Biochemist: How does a nanobody grip a surface where greasy side chains lie beside charged and polar ones? Covering the first kind is favorable, but burying the second without partners has a cost.

Structural biologist: That is the problem posed by this site on the YcfA-like protein from Marine Group I. The binding effects and structures here are all computed estimates, which experiments would have to confirm.

Biochemist: The target sequence is: MKIKDYPELSWKQIQQVLENKGYVEIQMNEKCYIHLQKDKKNVRIIKVEKVPRLFLQHIINETRIPIEAFVNAK

The starting nanobody, numbered straight along its chain, is: EVQLVESGGGQVETGGSLRLSCQASGSVSSVKIYAWFRQRPGKEREFVATISASTGYTTYGSSVKGRFTISRDNAKSTVYLQMNSLKPEDTAVYYCYALWRSSSSWGQGTQVTVSS

The two are predicted to dock like this:
């Protein structure tokens, strides 16, 4: 999977995909990102409208959520 | 834990250049992604550039592509942002960012001011 095959999504779109897979937002006193957790897995999403593809790749690697879930989130 | 300290900001005229540095310390071998973000006056923090710590792959925001270059010096644990052809709209606080597994760090930021 080449990096250009990753969709460009907003942080809210990425949050929605994670929540659909059972992640829950953990309230932290942080303004620049959100933190989501499922079991022992933790994910941070930078609050930007165009999340860089490299960051999405990192999230996929950490969560093992298939890239198709993110493609369909558009 | 990774700590980041930016330097190299300052005042420069339109068309000029600056090179920002970001010194990383602590568990630097664990970092997966380094990035630069900026916050322009009255705007939200926005993406500028990223570099993969493992592959060296770089990406840039559309407004800076072709003018800015992100790079690393592994021996010095330092990330750079070379900023050329600066414009007044590049005026912002520039932040270094590091991401490892489920954790991340921001630097305190360095001010860049581009006068017309």
């Amino acid at each position: 999977m080449k990096i250009k095959d990753y969709p460009e999504l907003s942080w809210k779109q990425i949050q929605q995909v994670l929540e659909n897979k059972g992640y829950v937002e953990i309230q932290m006193n942080e303004k620049c990102y959100i933190h989501l957790q499922k079991d022992k897995k933790n994910v941070r999403i930078i609050k930007v409208e165009k999340v860089p593809r490299l960051f999405l790749q990192h999230i996929i690697n950490e969560t093992r959520i298939p890239i198709e879930a993110f493609v369909n989130a558009k | 834990e990774v700590q980041l300290v930016e330097s190299g900001g300052g005042q420069v005229e339109t068309g000029g250049s600056l090179r920002l540095s970001c010194q990383a310390s602590g568990s630097v071998s664990s970092v997966k992604i380094y990035a630069w973000f900026r916050q322009r006056p009255g705007k939200e923090r926005e993406f500028v550039a990223t570099i993969s710590a493992s592959t060296g792959y770089t990406t840039y925001g559309s407004s800076v592509k072709g003018r800015f270059t992100i790079s690393r010096d592994n021996a010095k644990s330092t990330v750079y942002l070379q900023m050329n052809s600066l414009k007044p709209e590049d005026t912002a606080v520039y932040y270094c960012y590091a991401l490892w597994r489920s954790s991340s760090s921001w630097g305190q930021g360095t001010q860049v001011t581009v006068s017309s």

What does the design with binder substitutions A35V and S103A do?

Structural biologist: A35 in CDR1 only grazes target F55, and S103 in CDR3 only grazes target R44. The pair is predicted to be damaging. V35 has no lasting contact, A103 still brushes R44, and the binder's framework F37 loses F55. Valine may crowd its neighbor, but neither substitution can be blamed separately.

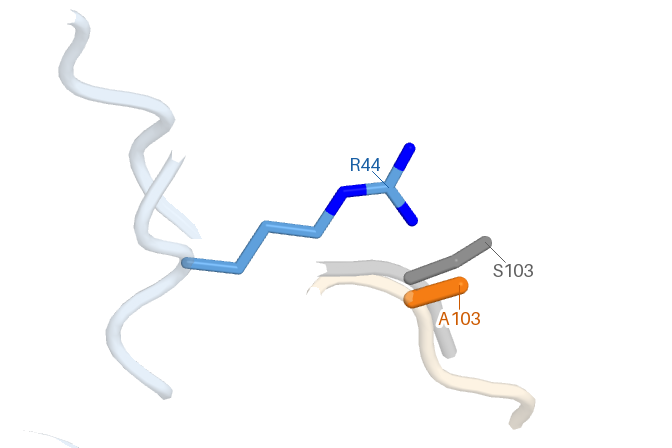
Binder S103A is shown beside target R44, with the old side chain gray, the new one orange and the target's residues blue. Here and below, any dashes link polar atoms that lie close in one sampled model; the discussion ignores those that don't recur across predictions.

Biochemist: Binder I33, in CDR1, lies against L54 and F55 on a target helix. What about I33T?

Structural biologist: It is a poorer predicted binder than the start. Threonine keeps both contacts, and binder S104 and W106 gain hydrogen bonds to target Y33, while binder S102 loses target N42. A smaller, partly polar side chain probably covers this greasy patch less well.

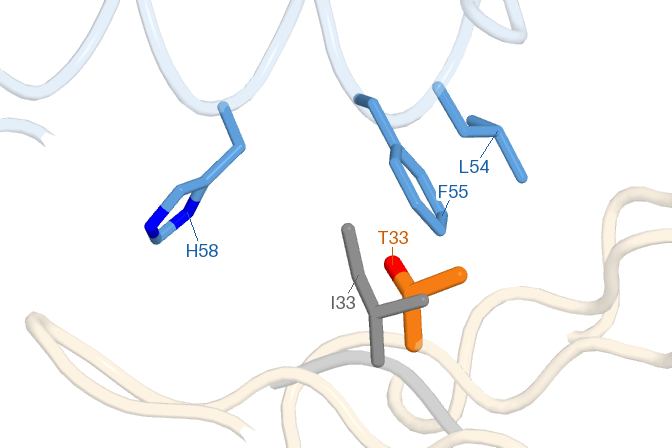
Binder I33T is shown with target L54, F55 and H58.

Biochemist: And Y97R, at the base of CDR3?

Structural biologist: Binder Y97 rests against target I46 and F55. Arginine there is predicted to be severely damaging, and no reliable bound arrangement emerges. Burying a positive charge beside those nonpolar groups may be too costly.

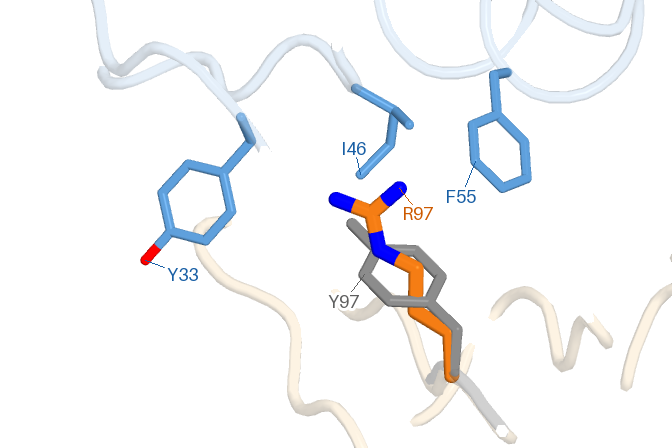
Binder Y97R, laid onto the earlier design's pose, is shown with target Y33, I46 and F55.

Biochemist: Binder L99, in CDR3, touches target H58. How does L99I fare?

Structural biologist: This substitution is predicted to be advantageous, giving the best design so far. Isoleucine reaches target F55 as well as H58. Binder I33 also gains H58, T50 gains L54, and S104 gains a backbone hydrogen bond to R44. Moving the branch nearer the backbone seems to improve the fit against the helix.

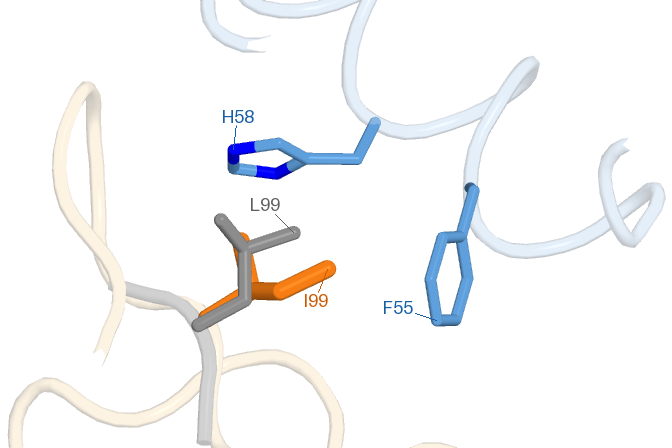
Binder L99I is shown with target F55 and H58.

Biochemist: With I99 carried forward, what do S52A and I99V do together?

Structural biologist: S52 in CDR2 meets target L54, and I99 meets F55 and H58. The result is a poorer predicted binder. Both new residues keep those partners, though binder T50 trades target L54 for P52. Valine may fill the space less fully, but the lost serine hydroxyl could also matter.

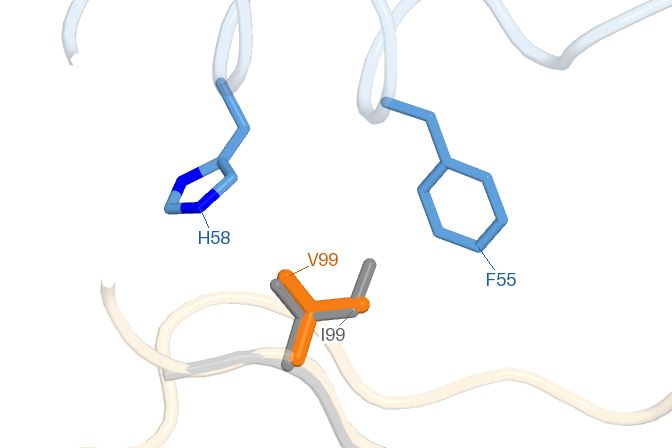
Binder I99V is shown with target F55 and H58.

Biochemist: What if Y97R is paired with S102I in CDR3?

Structural biologist: Y97 contacts target I46 and F55, while S102 lies against target N42. Predicted binding falls far below that of the best design so far, and the complex cannot be placed with confidence. Arginine alone was similarly disruptive, so this says little about I102.

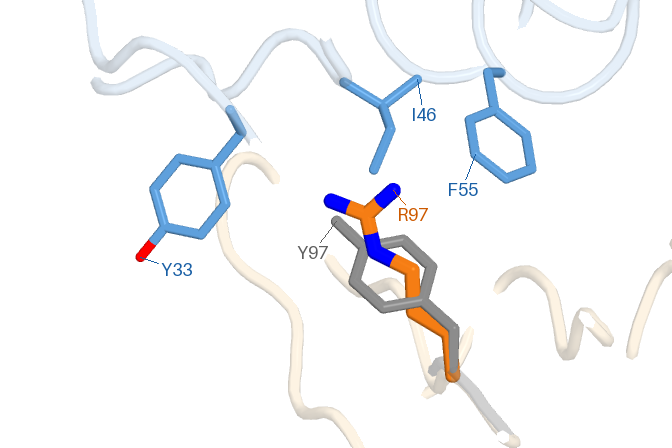
Binder Y97R, overlaid on the earlier design's pose, appears with target Y33, I46 and F55.

Biochemist: Binder Y57, in CDR2, touches target I3 and L54. How about Y57L?

Structural biologist: Leucine is predicted to be damaging. It keeps I3 but not L54, and binder R45 loses target C32. The broad tyrosine ring probably covers this nonpolar corner better.

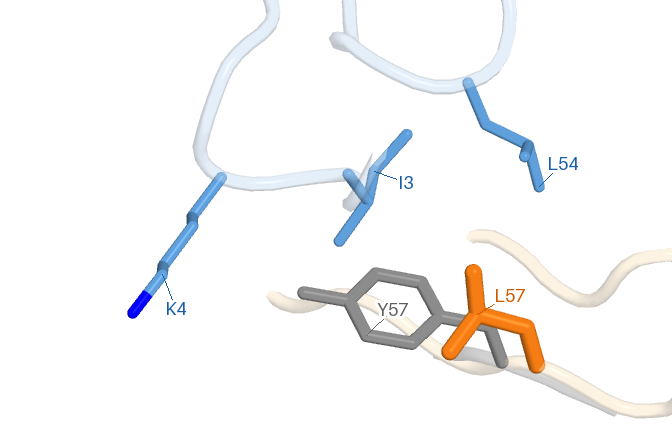
Binder Y57L is shown with target I3, K4 and L54.

Biochemist: Binder I33 now contacts target L54, F55 and H58. What happens with I33L?

Structural biologist: That makes a poorer predicted binder. Leucine holds L54 and F55 but gives up H58, although binder T50 picks up F55. Taken with the threonine result, this suggests that the position needs both isoleucine's shape and its hydrophobicity.

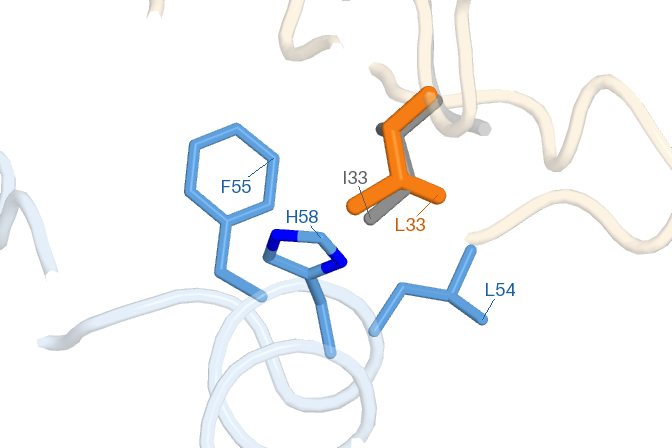
Binder I33L is shown with target L54, F55 and H58.

Biochemist: And I99S, where the binder's isoleucine meets target F55 and H58?

Structural biologist: The predicted damage is large. Serine makes no persistent contact with the target, and binder W106 moves from target I46 to Y33. A short, polar side chain likely leaves a gap beside the helix.

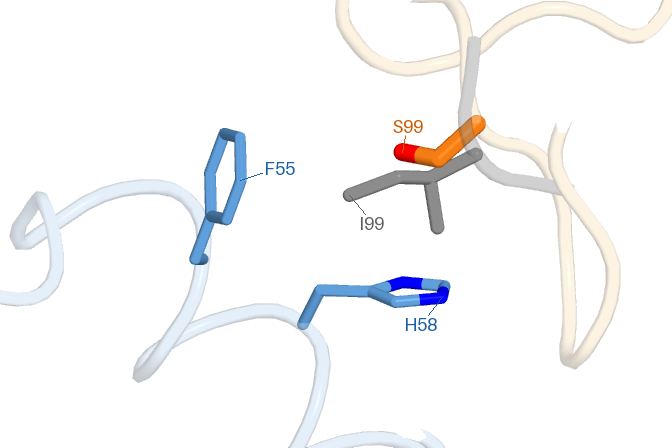
Binder I99S is shown with target F55 and H58.

Biochemist: What does Y97F do to the binder residue that lies against target I46 and F55?

Structural biologist: It yields a much poorer predicted binder. Phenylalanine keeps both contacts. Binder S103 gains a hydrogen bond to target R44, but S104 loses its backbone bond there, and binder R45 loses target C32. The missing hydroxyl hints that a polar tip matters, though the contacts don't explain so large a drop.

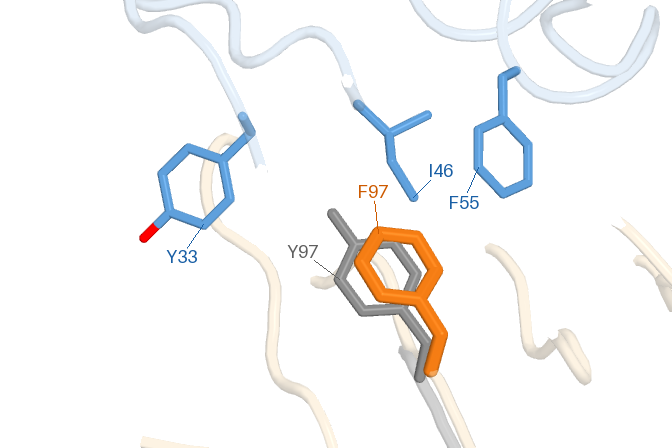
Binder Y97F is shown with target Y33, I46 and F55.

Biochemist: Binder T50, in CDR2, touches target L54. What about T50Y?

Structural biologist: Tyrosine is predicted to be highly damaging, leaving no dependable model of the complex. There may simply be no room for a large ring so close to the target helix.

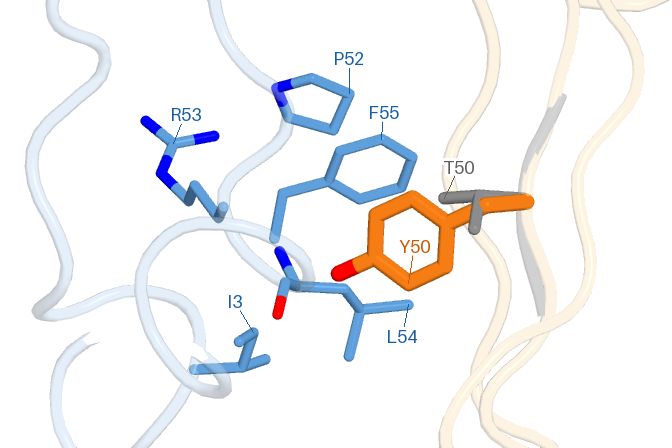
Binder T50Y, laid onto the earlier design's pose, is shown with target I3, P52, R53, L54 and F55.

Biochemist: How does I99K fare?

Structural biologist: It replaces the isoleucine that contacts target F55 and H58, and the design is a far poorer predicted binder. Its position on the target becomes uncertain. Lysine would plausibly bury a charge near F55, with the positive target R44 also close by.

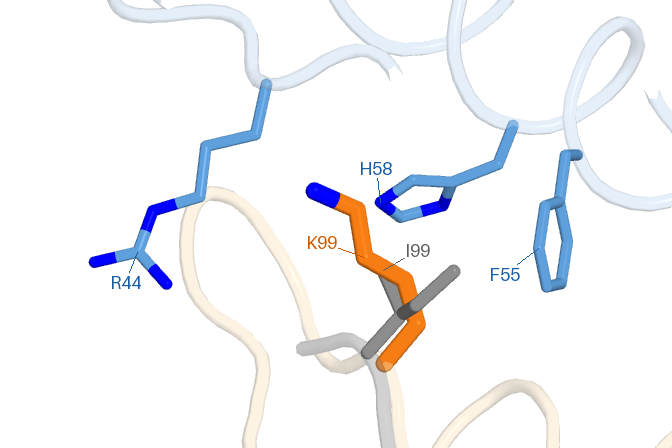
Binder I99K is shown with target R44, F55 and H58.

Biochemist: Binder Y97 touches target I46 and F55, and I99 touches F55 and H58. What do Y97Q and I99M do together?

Structural biologist: They give a better predicted binder, which becomes the best design so far. Q97 hydrogen-bonds to target E30 and Y33 and lies against the Y33 ring, while M99 only brushes Y33 and R44. The framework contacts rearrange too: binder F37 leaves target F55 for C32 and Y33, and binder F47 takes up F55. Binder A35 and R45 lose F55 and C32, respectively. A neutral amide may satisfy this polar patch while flexible methionine adapts beside it, but neither substitution appears alone, so the credit belongs to the pair.

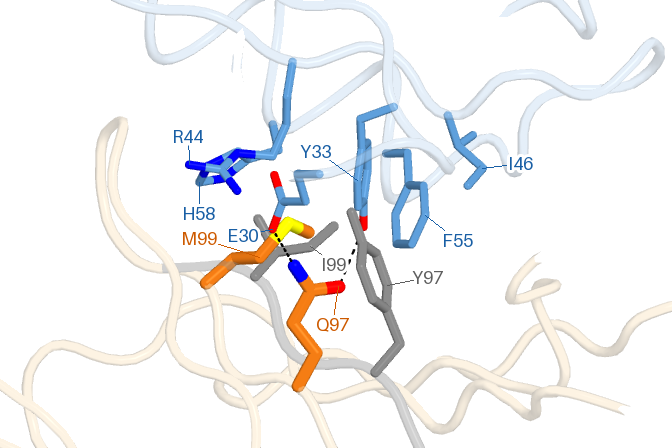
Binder Y97Q and I99M are shown with target E30, Y33, R44, I46, F55 and H58.

Biochemist: Keeping Q97 and M99, what does Y57G do?

Structural biologist: Binder Y57 here rests on target I3. Removing its side chain is predicted to be very damaging. Glycine merely skims L54. Binder I33 loses L54 and W106 loses target C32, though binder R45 regains C32. As with leucine, less coverage of this corner seems costly, and glycine may also loosen CDR2.

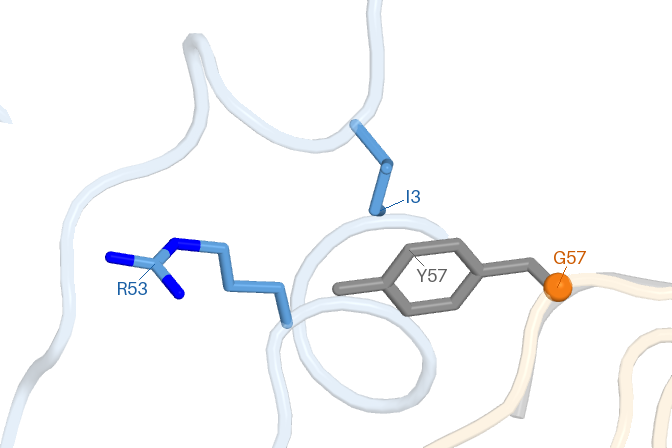
Binder Y57G is shown with target I3 and R53.

Biochemist: Binder R101, in CDR3, makes a backbone hydrogen bond to target H58. What about R101P?

Structural biologist: A much poorer predicted binder results, and it sits differently on the target. Proline touches H58, but its backbone bond goes to R44. Binder K32 and I33 both lose H58, and F37 swaps target C32 for V48 and F55. Proline restricts the backbone and has no amide hydrogen, either of which could upset the link to H58.

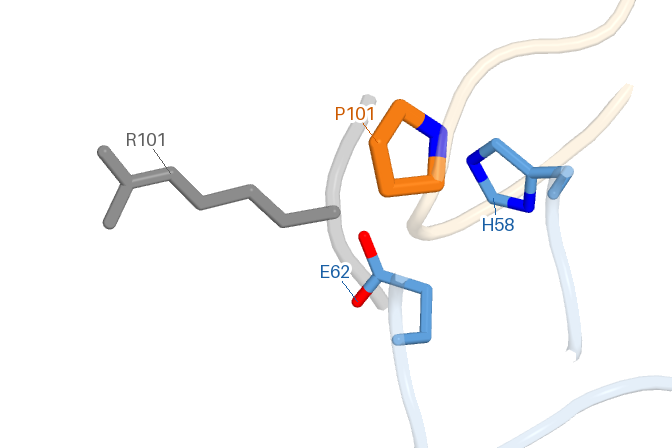
Binder R101P is shown with target H58 and E62.

Biochemist: Binder S104, also in CDR3, hydrogen-bonds to target E30 and R44. How does S104A fare?

Structural biologist: Alanine is predicted to be damaging. It stays in faint contact with both residues but bonds to neither, and binder W106 gains a contact with target Y33. A hydroxyl can both donate and accept hydrogen bonds, which probably suits a place between opposite charges.

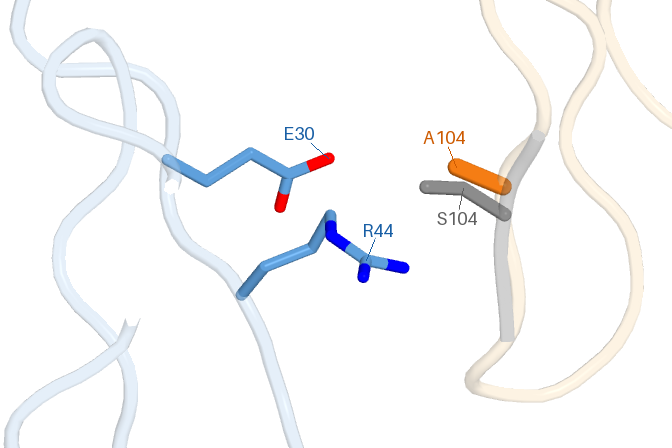
Binder S104A is shown with target E30 and R44.

Biochemist: And R101G, at the binder position whose backbone bonds to target H58?

Structural biologist: Glycine is predicted to be advantageous, and this is now the best design so far. The backbone bond to H58 remains, and the contacts offer no clear explanation for the gain. Given the proline result, a flexible backbone may let the loop settle more comfortably, with no need for arginine's side chain.

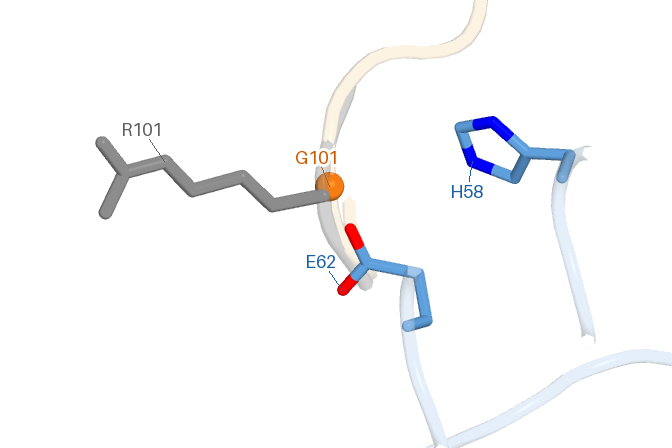
Binder R101G is shown with target H58 and E62.

Biochemist: Which design is best overall?

Structural biologist: The one carrying Y97Q, L99M and R101G relative to the start. It is a far better predicted binder, with a confidently modelled interface. Its sequence is: EVQLVESGGGQVETGGSLRLSCQASGSVSSVKIYAWFRQRPGKEREFVATISASTGYTTYGSSVKGRFTISRDNAKSTVYLQMNSLKPEDTAVYYCQAMWGSSSSWGQGTQVTVSS

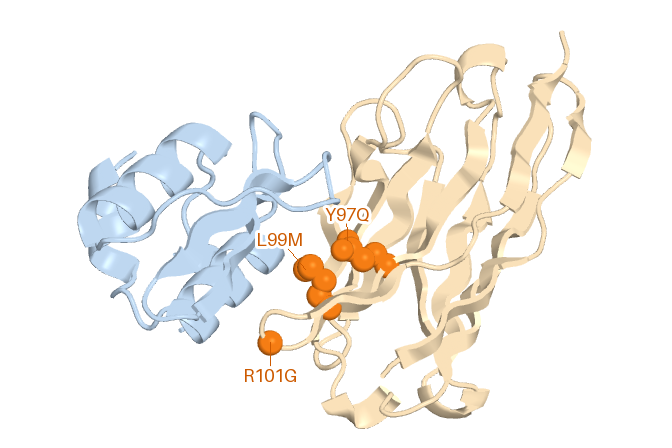
The whole final complex is shown with the target pale blue, the binder pale orange and the side chains that differ from the start as orange spheres.

Biochemist: So what does this target want from a binder?

Structural biologist: The predictions favor well-fitted nonpolar cover for target P52, L54 and F55. In the final design, binder I33 spans L54, F55 and H58, while F47, the compact T50 and M99 all meet F55. The Y57 ring covers target I3, and framework F37 lies against target C32, Y33 and I46.

On the polar side, they favor neutral hydrogen-bonding groups: binder Q97, together with M99, facing target E30 and Y33, and the S104 hydroxyl between E30 and R44. Binder W106 also bonds to E30, while backbone bonds link G101 to H58 and S102 to R44.

They argue against positive charge at binder positions 97 and 99, phenylalanine at 97, serine at 99, a bulky ring at 50 and proline at 101. They also disfavor shrinking Y57, removing the S104 hydroxyl, or replacing I33 even with a close relative.